Engineer: An isoleucine on a helix of the target, endoribonuclease YbeY from Elusimicrobiota, sits under the CDR1 and CDR2 loops of the starting nanobody.

The target sequence is: MKKDNNIINFVNFPKQHVPLLKIAAATVLKSEKIKRYQVNFIMVDDKEIRKLNTKYRKIKRITDVISFLVVPEFFMGDIYISKTRSQEQAKEYSNTWQQELAYLVIHGLLHLCGYTDYDAVNKTKMFTKQDKIFKCLFYRL

The starting nanobody is: QLQLVESGGGLVQAGGSMRLSCAASRNIDDFLMGWHRQAPGKQRELVAKIYEDVTIYADSVKGRFTISRDNTKNTVYLQMNSLKVEDTAVYYCAAFDVPILEIYWGQGTQVTVSS

Here is the predicted structure of the unmutated complex.
């Protein structure tokens, strides 16, 4: 049995994009010094993500990602990403779909790490971290 | 903080093989290592990168090039097979320090593929 059971899974994601998304996830976890983790990323349609948002947050809103920390002491959690919203946002921001998925993976993980966007200070801190990781992963110079 | 030195470049005939090495000045265990290239008059482009057991390749080299690393020697390699004239470029080693989010570049090594 593997005793160091760190897990990053991608469910229903396009297989050609998964290698880069794994690196994106590992970069967040390593830079945030999370040493033990079990995280699932699940791509879902609009009906499923609306259902999840309504059931667990009691707030109807347009959302591209929902993150749950199921067992906090083991950093065990699930991150649901909307397929349709991620494709729409890629077009809106002039990103490839892979780039947008990487942003959402980073964003969802930072929420699990405790980053918030409720106020300007926390939002700036979160966006600064997201942007730095994104630039390093997709730096083409 | 980190120095990267590429070696193994030179002249090779199309269809041939060449292996590039990138020696790092210190431990690279927590680094995302990569190879980029820049042909004359073009922008620098990704060739391959490796982090732990995950590898990523540009479509133009997939199946022909293999990136690997030897952490005990602080070295990353690029094995280039079935070389084409369009692979002619200066090849750069890049290192991304994952814990602190810093990027380092080597000076480059010329690869010339003749027909």
């Amino acid at each position: 049995m593997k005793k160091d059971n760190n897990i990053i899974n991608f469910v229903n994601f396009p297989k050609q994009h998964v290698p880069l998304l794994k690196i994106a996830a590992a970069t967040v976890l390593k830079s945030e010094k999370i040493k033990r983790y079990q995280v699932n990323f699940i791509m879902v349609d609009d009906k499923e993500i609306r259902k999840l948002n309504t059931k667990y947050r009691k707030i109807k809103r347009i959302t591209d990602v929902i993150s749950f920390l199921v067992v906090p002491e083991f950093f065990m959690g699930d991150i649901y990403i909307s397929k349709t919203r991620s494709q729409e946002q890629a077009k809106e921001y002039s990103n490839t779909w892979q780039q947008e998925l990487a942003y959402l993976v980073i964003h969802g993980l930072l929420h699990l790490c405790g980053y918030t966007d409720y106020d300007a200070v926390n939002k700036t801190k979160m966006f600064t971290k997201q942007d730095k990781i994104f630039k390093c992963l997709f730096y083409r110079l | 903080q980190l120095q990267l030195v590429e070696s193994g470049g030179g002249l090779v005939q199309a269809g041939g093989s060449m292996r590039l090495s990138c020696a790092a000045s210190r431990n690279i265990d927590d680094f995302l290592m990569g190879w980029h290239r820049q042909a004359p008059g073009k922008q620098r482009e990704l060739v391959a990168k490796i982090y732990e057991d995950v590898t990523i390749y540009a479509d133009s080299v997939k199946g022909r090039f293999t990136i690997s690393r030897d952490n005990t020697k602080n070295t990353v390699y690029l094995q280039m097979n079935s070389l084409k004239v369009e692979d002619t470029a200066v090849y750069y080693c890049a290192a991304f320090d994952v814990p602190i989010l810093e990027i380092y570049w080597g000076q480059g090594t010329q690869v010339t593929v003749s027909s």

How should I read the effects of mutating it?

Analyst: The structures and outcomes all come from computation, so they are plausible predictions that no measurement has confirmed. That isoleucine is the target's Ile23. Numbering runs sequentially along each chain and follows no antibody scheme. Each variant is built on, and compared with, the best design so far, the incumbent.

Engineer: What does Y51L do in the binder's CDR2?

Analyst: It is expected to hurt badly. Tyr51 lies against the target's Ile23 and Ala26, and with leucine there the nanobody has no reliable predicted placement. The smaller side chain may cover too little of the helix for this starting interface to tolerate.

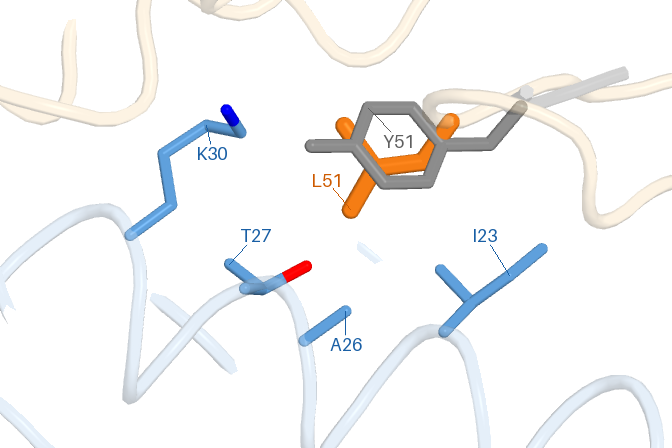
Y51L, with the old side chain in gray, the new one in orange, and target residues Ile23, Ala26, Thr27 and Lys30 in blue. Here and below, any dashes link polar atoms that lie close in one sampled model; the text counts only contacts that most of the models share.

Engineer: And I56W in CDR2, together with P99N in CDR3?

Analyst: The pair is expected to hurt. Ile56 rests on the target's Pro19, Leu20 and Ile23, while Pro99 only grazes its Lys30 and Ser31. The new arrangement is uncertain. Tryptophan could be too bulky for that hydrophobic patch, or losing proline could loosen CDR3.

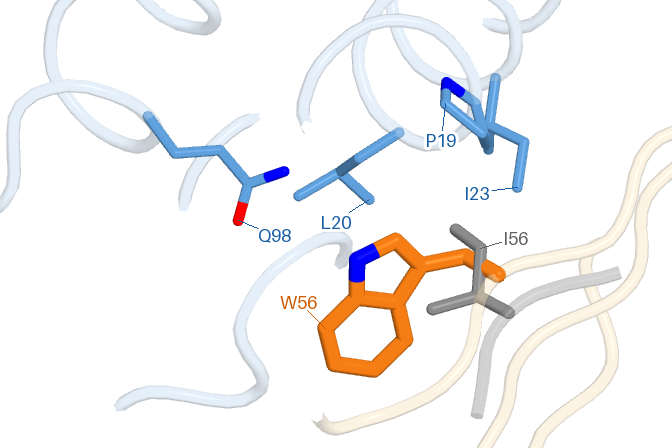
I56W beside target residues Pro19, Leu20 and Ile23.

Engineer: What about I100S in CDR3?

Analyst: That is expected to hurt. Ile100 makes only glancing contact with the target's Lys132, and the serine variant cannot be placed with confidence. The contacts do not explain this loss.

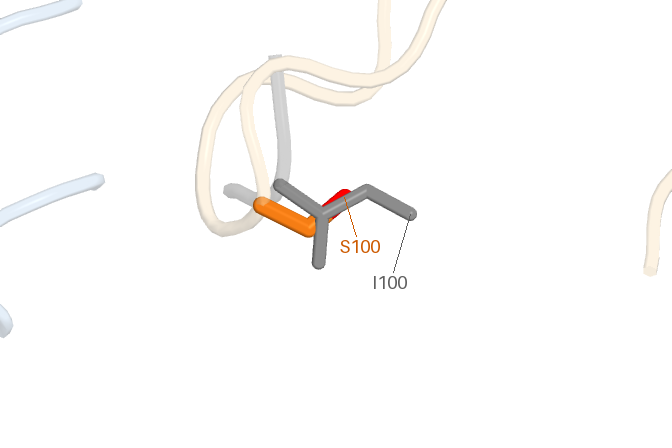
I100S, with no target residue near enough to be drawn.

Engineer: How does L101D fare, one position along?

Analyst: It is expected to hurt severely. Leu101 nestles among the target's Ser31, Lys129, Lys132 and Ile133, and no dependable pose emerges with aspartate. Nearby lysines might seem to invite an acid, but their long carbon stems also offer a nonpolar surface, which leucine probably uses along with Ile133.

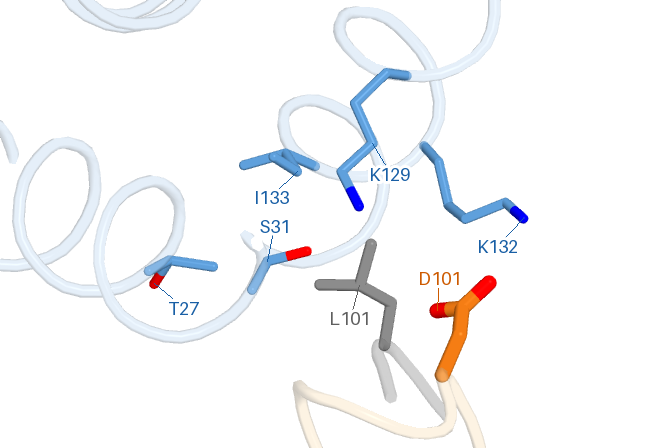
L101D among target residues Ser31, Lys129, Lys132 and Ile133.

Engineer: What happens with I56V alone?

Analyst: This mutation is expected to hurt. Valine is one carbon shorter than isoleucine and may cover less of the target's Pro19, Leu20 and Ile23, although the modelled complex is too uncertain to show it. The starting design remains the incumbent.

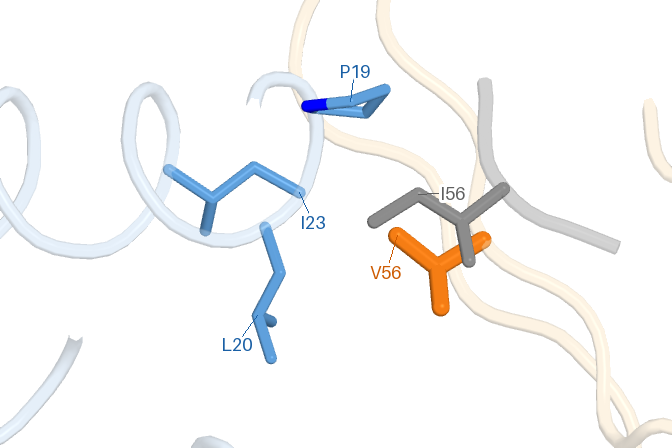
I56V facing target residues Pro19, Leu20 and Ile23.

Engineer: And F96L in CDR3?

Analyst: It is expected to help, and this variant becomes the incumbent. Phe96 touches the target's Thr27 and Cys136, whereas Leu96 keeps Cys136 and trades Thr27 for Leu141, the target's last residue. A branched aliphatic side chain may fit this nonpolar corner better than a flat ring.

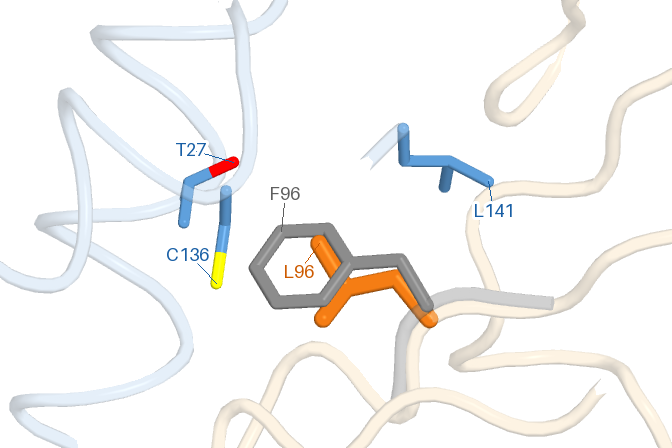
F96L with target residues Thr27, Cys136 and Leu141.

Engineer: With Leu96 in place, what do Y51L and P99L do together?

Analyst: They are expected to hurt. Leu51 keeps the tyrosine's contacts with the target's Ile23 and Ala26, and Leu99 settles against Lys30, which proline only brushes. The binder's Glu52 also gains packing and a salt bridge with that lysine, and its Val54 reaches the target's Lys22. These added contacts do not account for the loss, and neither mutation is kept.

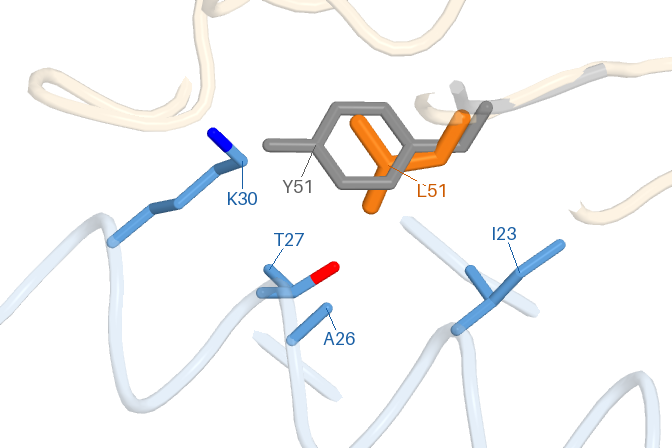
Y51L near target residues Ile23, Ala26, Thr27 and Lys30.

Engineer: What about Y51R, V54N and I100M?

Analyst: That combination is expected to hurt greatly, and it leaves no trustworthy pose. In the incumbent, Tyr51 covers the target's Ile23 and Ala26, Val54 covers its Pro19 and Ile23, and Ile100 hardly participates. Putting a charge and a polar amide on that hydrophobic surface is a plausible cause, though no single mutation can be blamed.

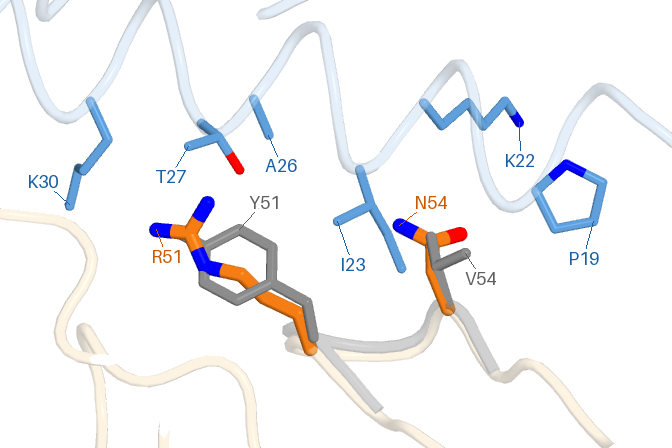
Y51R and V54N laid onto the earlier design's pose, near target residues Pro19, Lys22, Ile23 and Ala26.

Engineer: Suppose the mutations are all hydrophobic: L32F, I56L and P99L?

Analyst: They are expected to hurt badly. Leu32, in CDR1, spans the target's Ile23 and Leu141, Ile56 sits on the patch around Leu20, and Pro99 skims Lys30 and Ser31. The new contacts cannot be read reliably. Phenylalanine may crowd its space, or leucine's different branching may suit position 56 poorly.

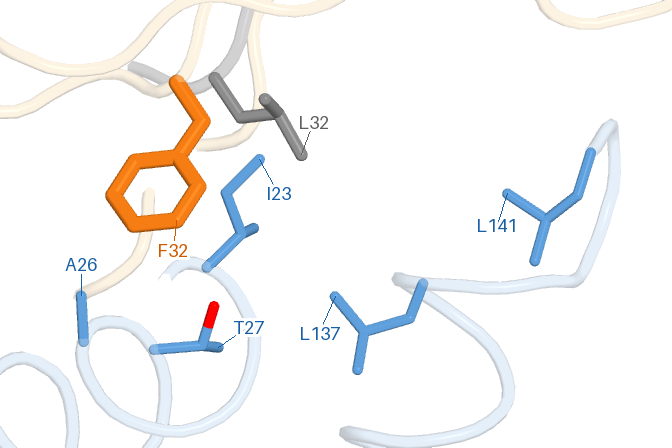
L32F amid target residues Ile23, Ala26, Thr27, Leu137 and Leu141.

Engineer: How about Y51F with L101V?

Analyst: These are expected to hurt a great deal. Position 51 loses its hydroxyl beside the target's Ile23 and Ala26, while position 101 loses reach toward Lys129, Lys132 and Ile133. Valine may be too short, but the variant has no convincing placement and the two effects cannot be separated.

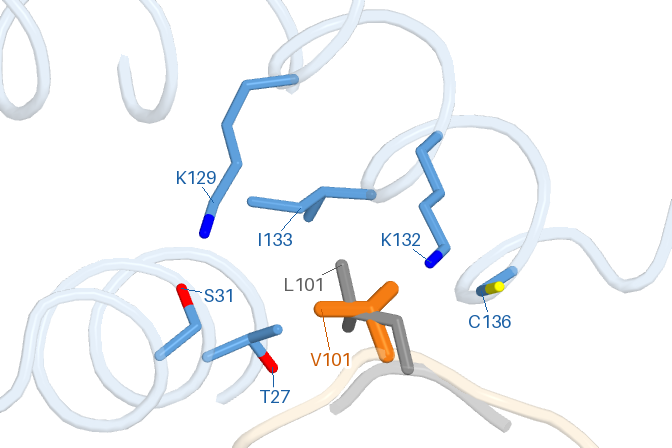
L101V beside target residues Ser31, Lys129, Lys132 and Ile133.

Engineer: And two glutamates in CDR3, P99E and L101E?

Analyst: The pair is expected to hurt severely. Pro99 has little contact to lose, but Leu101 leans on the target's Lys129, Lys132 and Ile133. Where the glutamates would sit is unresolved. The result echoes L101D and suggests that charge is a poor substitute for nonpolar packing at 101.

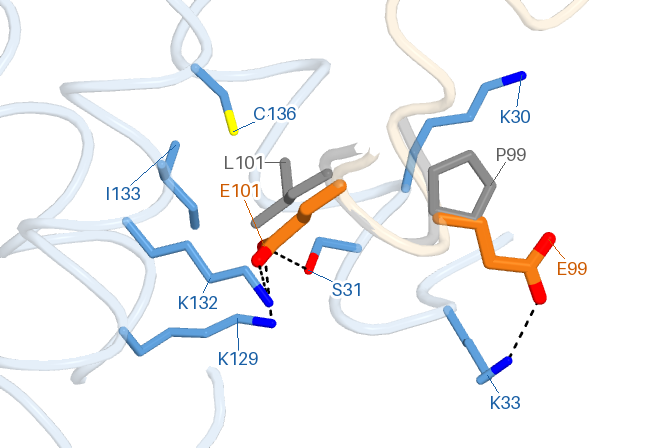
L101E and P99E near target residues Lys30, Lys33, Lys129, Lys132 and Ile133.

Engineer: What do Y51L, V98Q and P99L do as a set?

Analyst: They are expected to help, and all three enter the incumbent. Val98 simply rests against the target's Thr27 and Lys30. Gln98 keeps the Lys30 contact, hydrogen bonds to Thr27, and forms a backbone-to-backbone hydrogen bond with Ser31. Leu99 now lies on the target's Lys33, and Leu51 holds Ile23 but gives up Ala26.

Because Y51L and P99L without V98Q are expected to hurt the same incumbent, glutamine makes the difference in this combination. Its hydrogen bonds probably anchor CDR3 on the polar part of the helix.

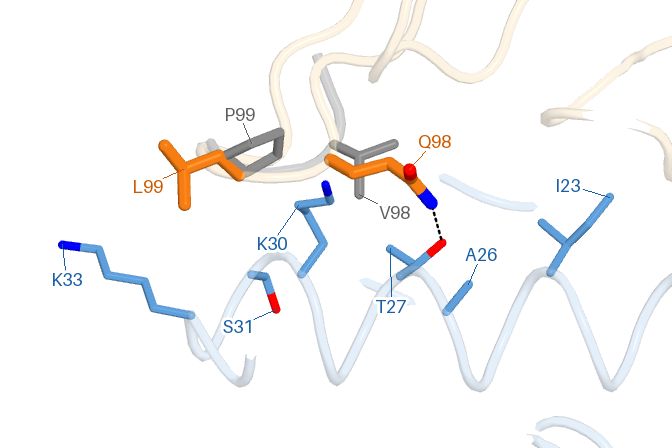
V98Q and P99L with target residues Thr27, Lys30, Ser31 and Lys33.

Engineer: From there, what about L101Y and I103V?

Analyst: That variant is expected to hurt greatly, and its position on the target is unclear. Leu101 fits among the target's Ser31, Lys129, Lys132 and Ile133, and Ile103 touches Cys136. Tyrosine may overfill the first site, while valine may fall short of the second.

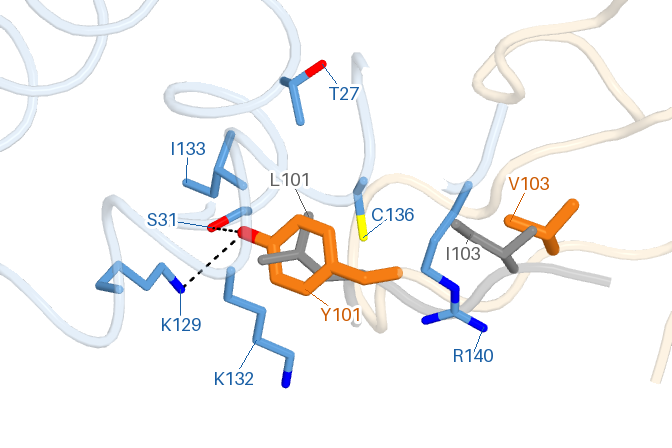
L101Y and I103V near target residues Ser31, Lys132, Ile133, Cys136 and Arg140.

Engineer: What does M33D do in CDR1?

Analyst: It is expected to hurt. Neither methionine nor aspartate makes lasting contact with the target, yet the backbone hydrogen bond between the binder's Gln98 and the target's Ser31 disappears. The effect is presumably indirect, perhaps because a charge disturbs the nanobody's own packing beneath its loops.

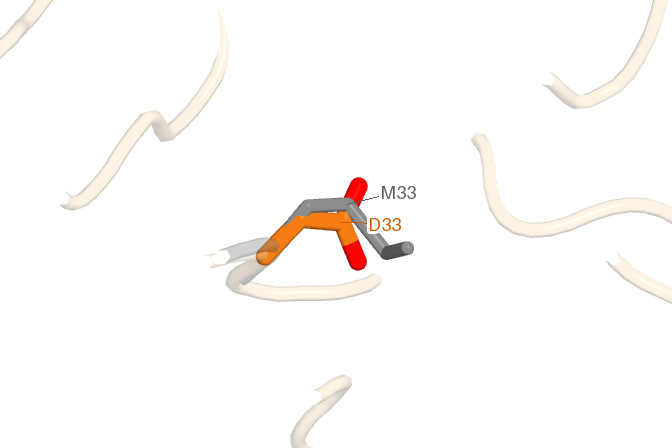
M33D, with no target residue close enough to be shown.

Engineer: And F31Y in CDR1, combined with I56V?

Analyst: Together they are expected to help, so both are carried forward. Position 31 has no stable target contact with either ring. Val56 keeps the target's Pro19 and Leu20 but loses Ile23, so the contacts do not explain the gain. Since I56V alone is unfavorable in the starting design, either Tyr31 or the changed surroundings may be responsible.

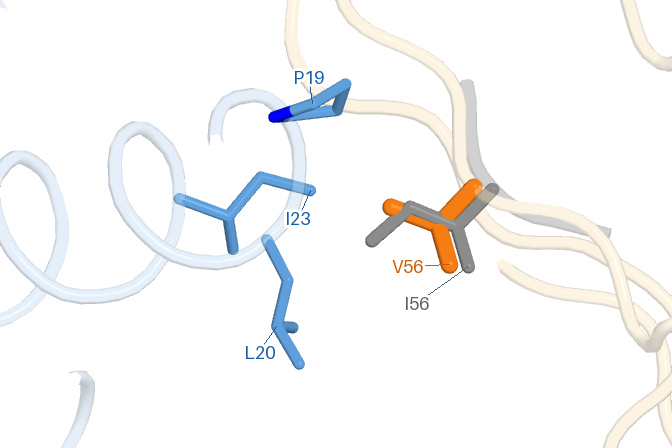
I56V next to target residues Pro19, Leu20 and Ile23.

Engineer: How do V54I, V56I and L99D fare?

Analyst: They are expected to hurt. Ile54 keeps the target's Pro19 and Ile23 while exchanging Met1 for Lys22, and Ile56 regains Ile23. Asp99 replaces leucine's packing on Lys33 with a salt bridge and a backbone hydrogen bond, and it also touches Lys30. The binder's Leu101 picks up the target's Lys129. The contacts give no clear reason for the loss, though an exposed salt bridge may not repay the cost of shedding water.

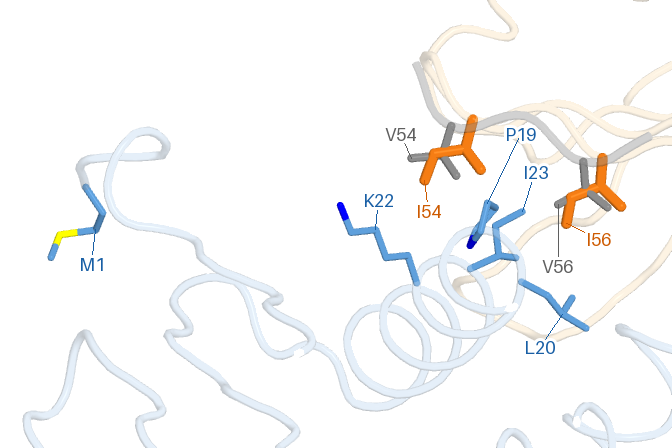
V54I and V56I with target residues Met1, Pro19, Leu20, Lys22 and Ile23.

Engineer: Which design comes out best overall?

Analyst: The one carrying F31Y, Y51L, I56V, F96L, V98Q and P99L. Together these are expected to help greatly relative to the start, and the interface is predicted with confidence.

Its sequence is: QLQLVESGGGLVQAGGSMRLSCAASRNIDDYLMGWHRQAPGKQRELVAKILEDVTVYADSVKGRFTISRDNTKNTVYLQMNSLKVEDTAVYYCAALDQLILEIYWGQGTQVTVSS

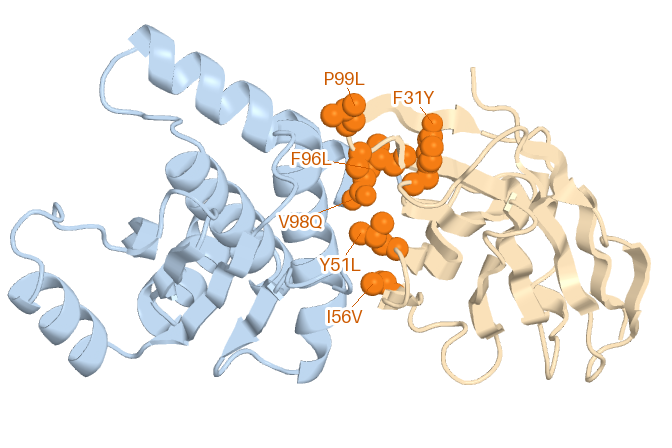
The whole final complex, with the target in pale blue, the binder in pale orange, and side chains that differ from the start as orange spheres.

Engineer: So what does this target want from a binder?

Analyst: The predictions favor moderately sized hydrophobic side chains on two patches. The binder's Leu32, Leu51, Val54 and Val56 cover the target's Pro19, Leu20 and Ile23. Its Leu96, Leu101 and Ile103 cover the C-terminal surface around Ile133, Cys136 and Leu141.

Alongside that packing, they favor well-placed polar groups, notably Gln98 bonding to the target's Thr27 and Ser31. The binder's Asp30 also forms salt bridges with the target's Lys3 and Lys30, and its Lys49 bonds to the backbone of Leu137 and Leu141, though no variant tests either position.

The predictions argue for keeping Leu101, since every variant that replaces it fares far worse, and for keeping Met33 and Ile100 despite their scant contact. They also discourage larger rings at 32 and 56 and polar replacements at 51 and 54, although that evidence comes from combined mutations. Adding acids to CDR3 merely because the target has lysines nearby is best avoided.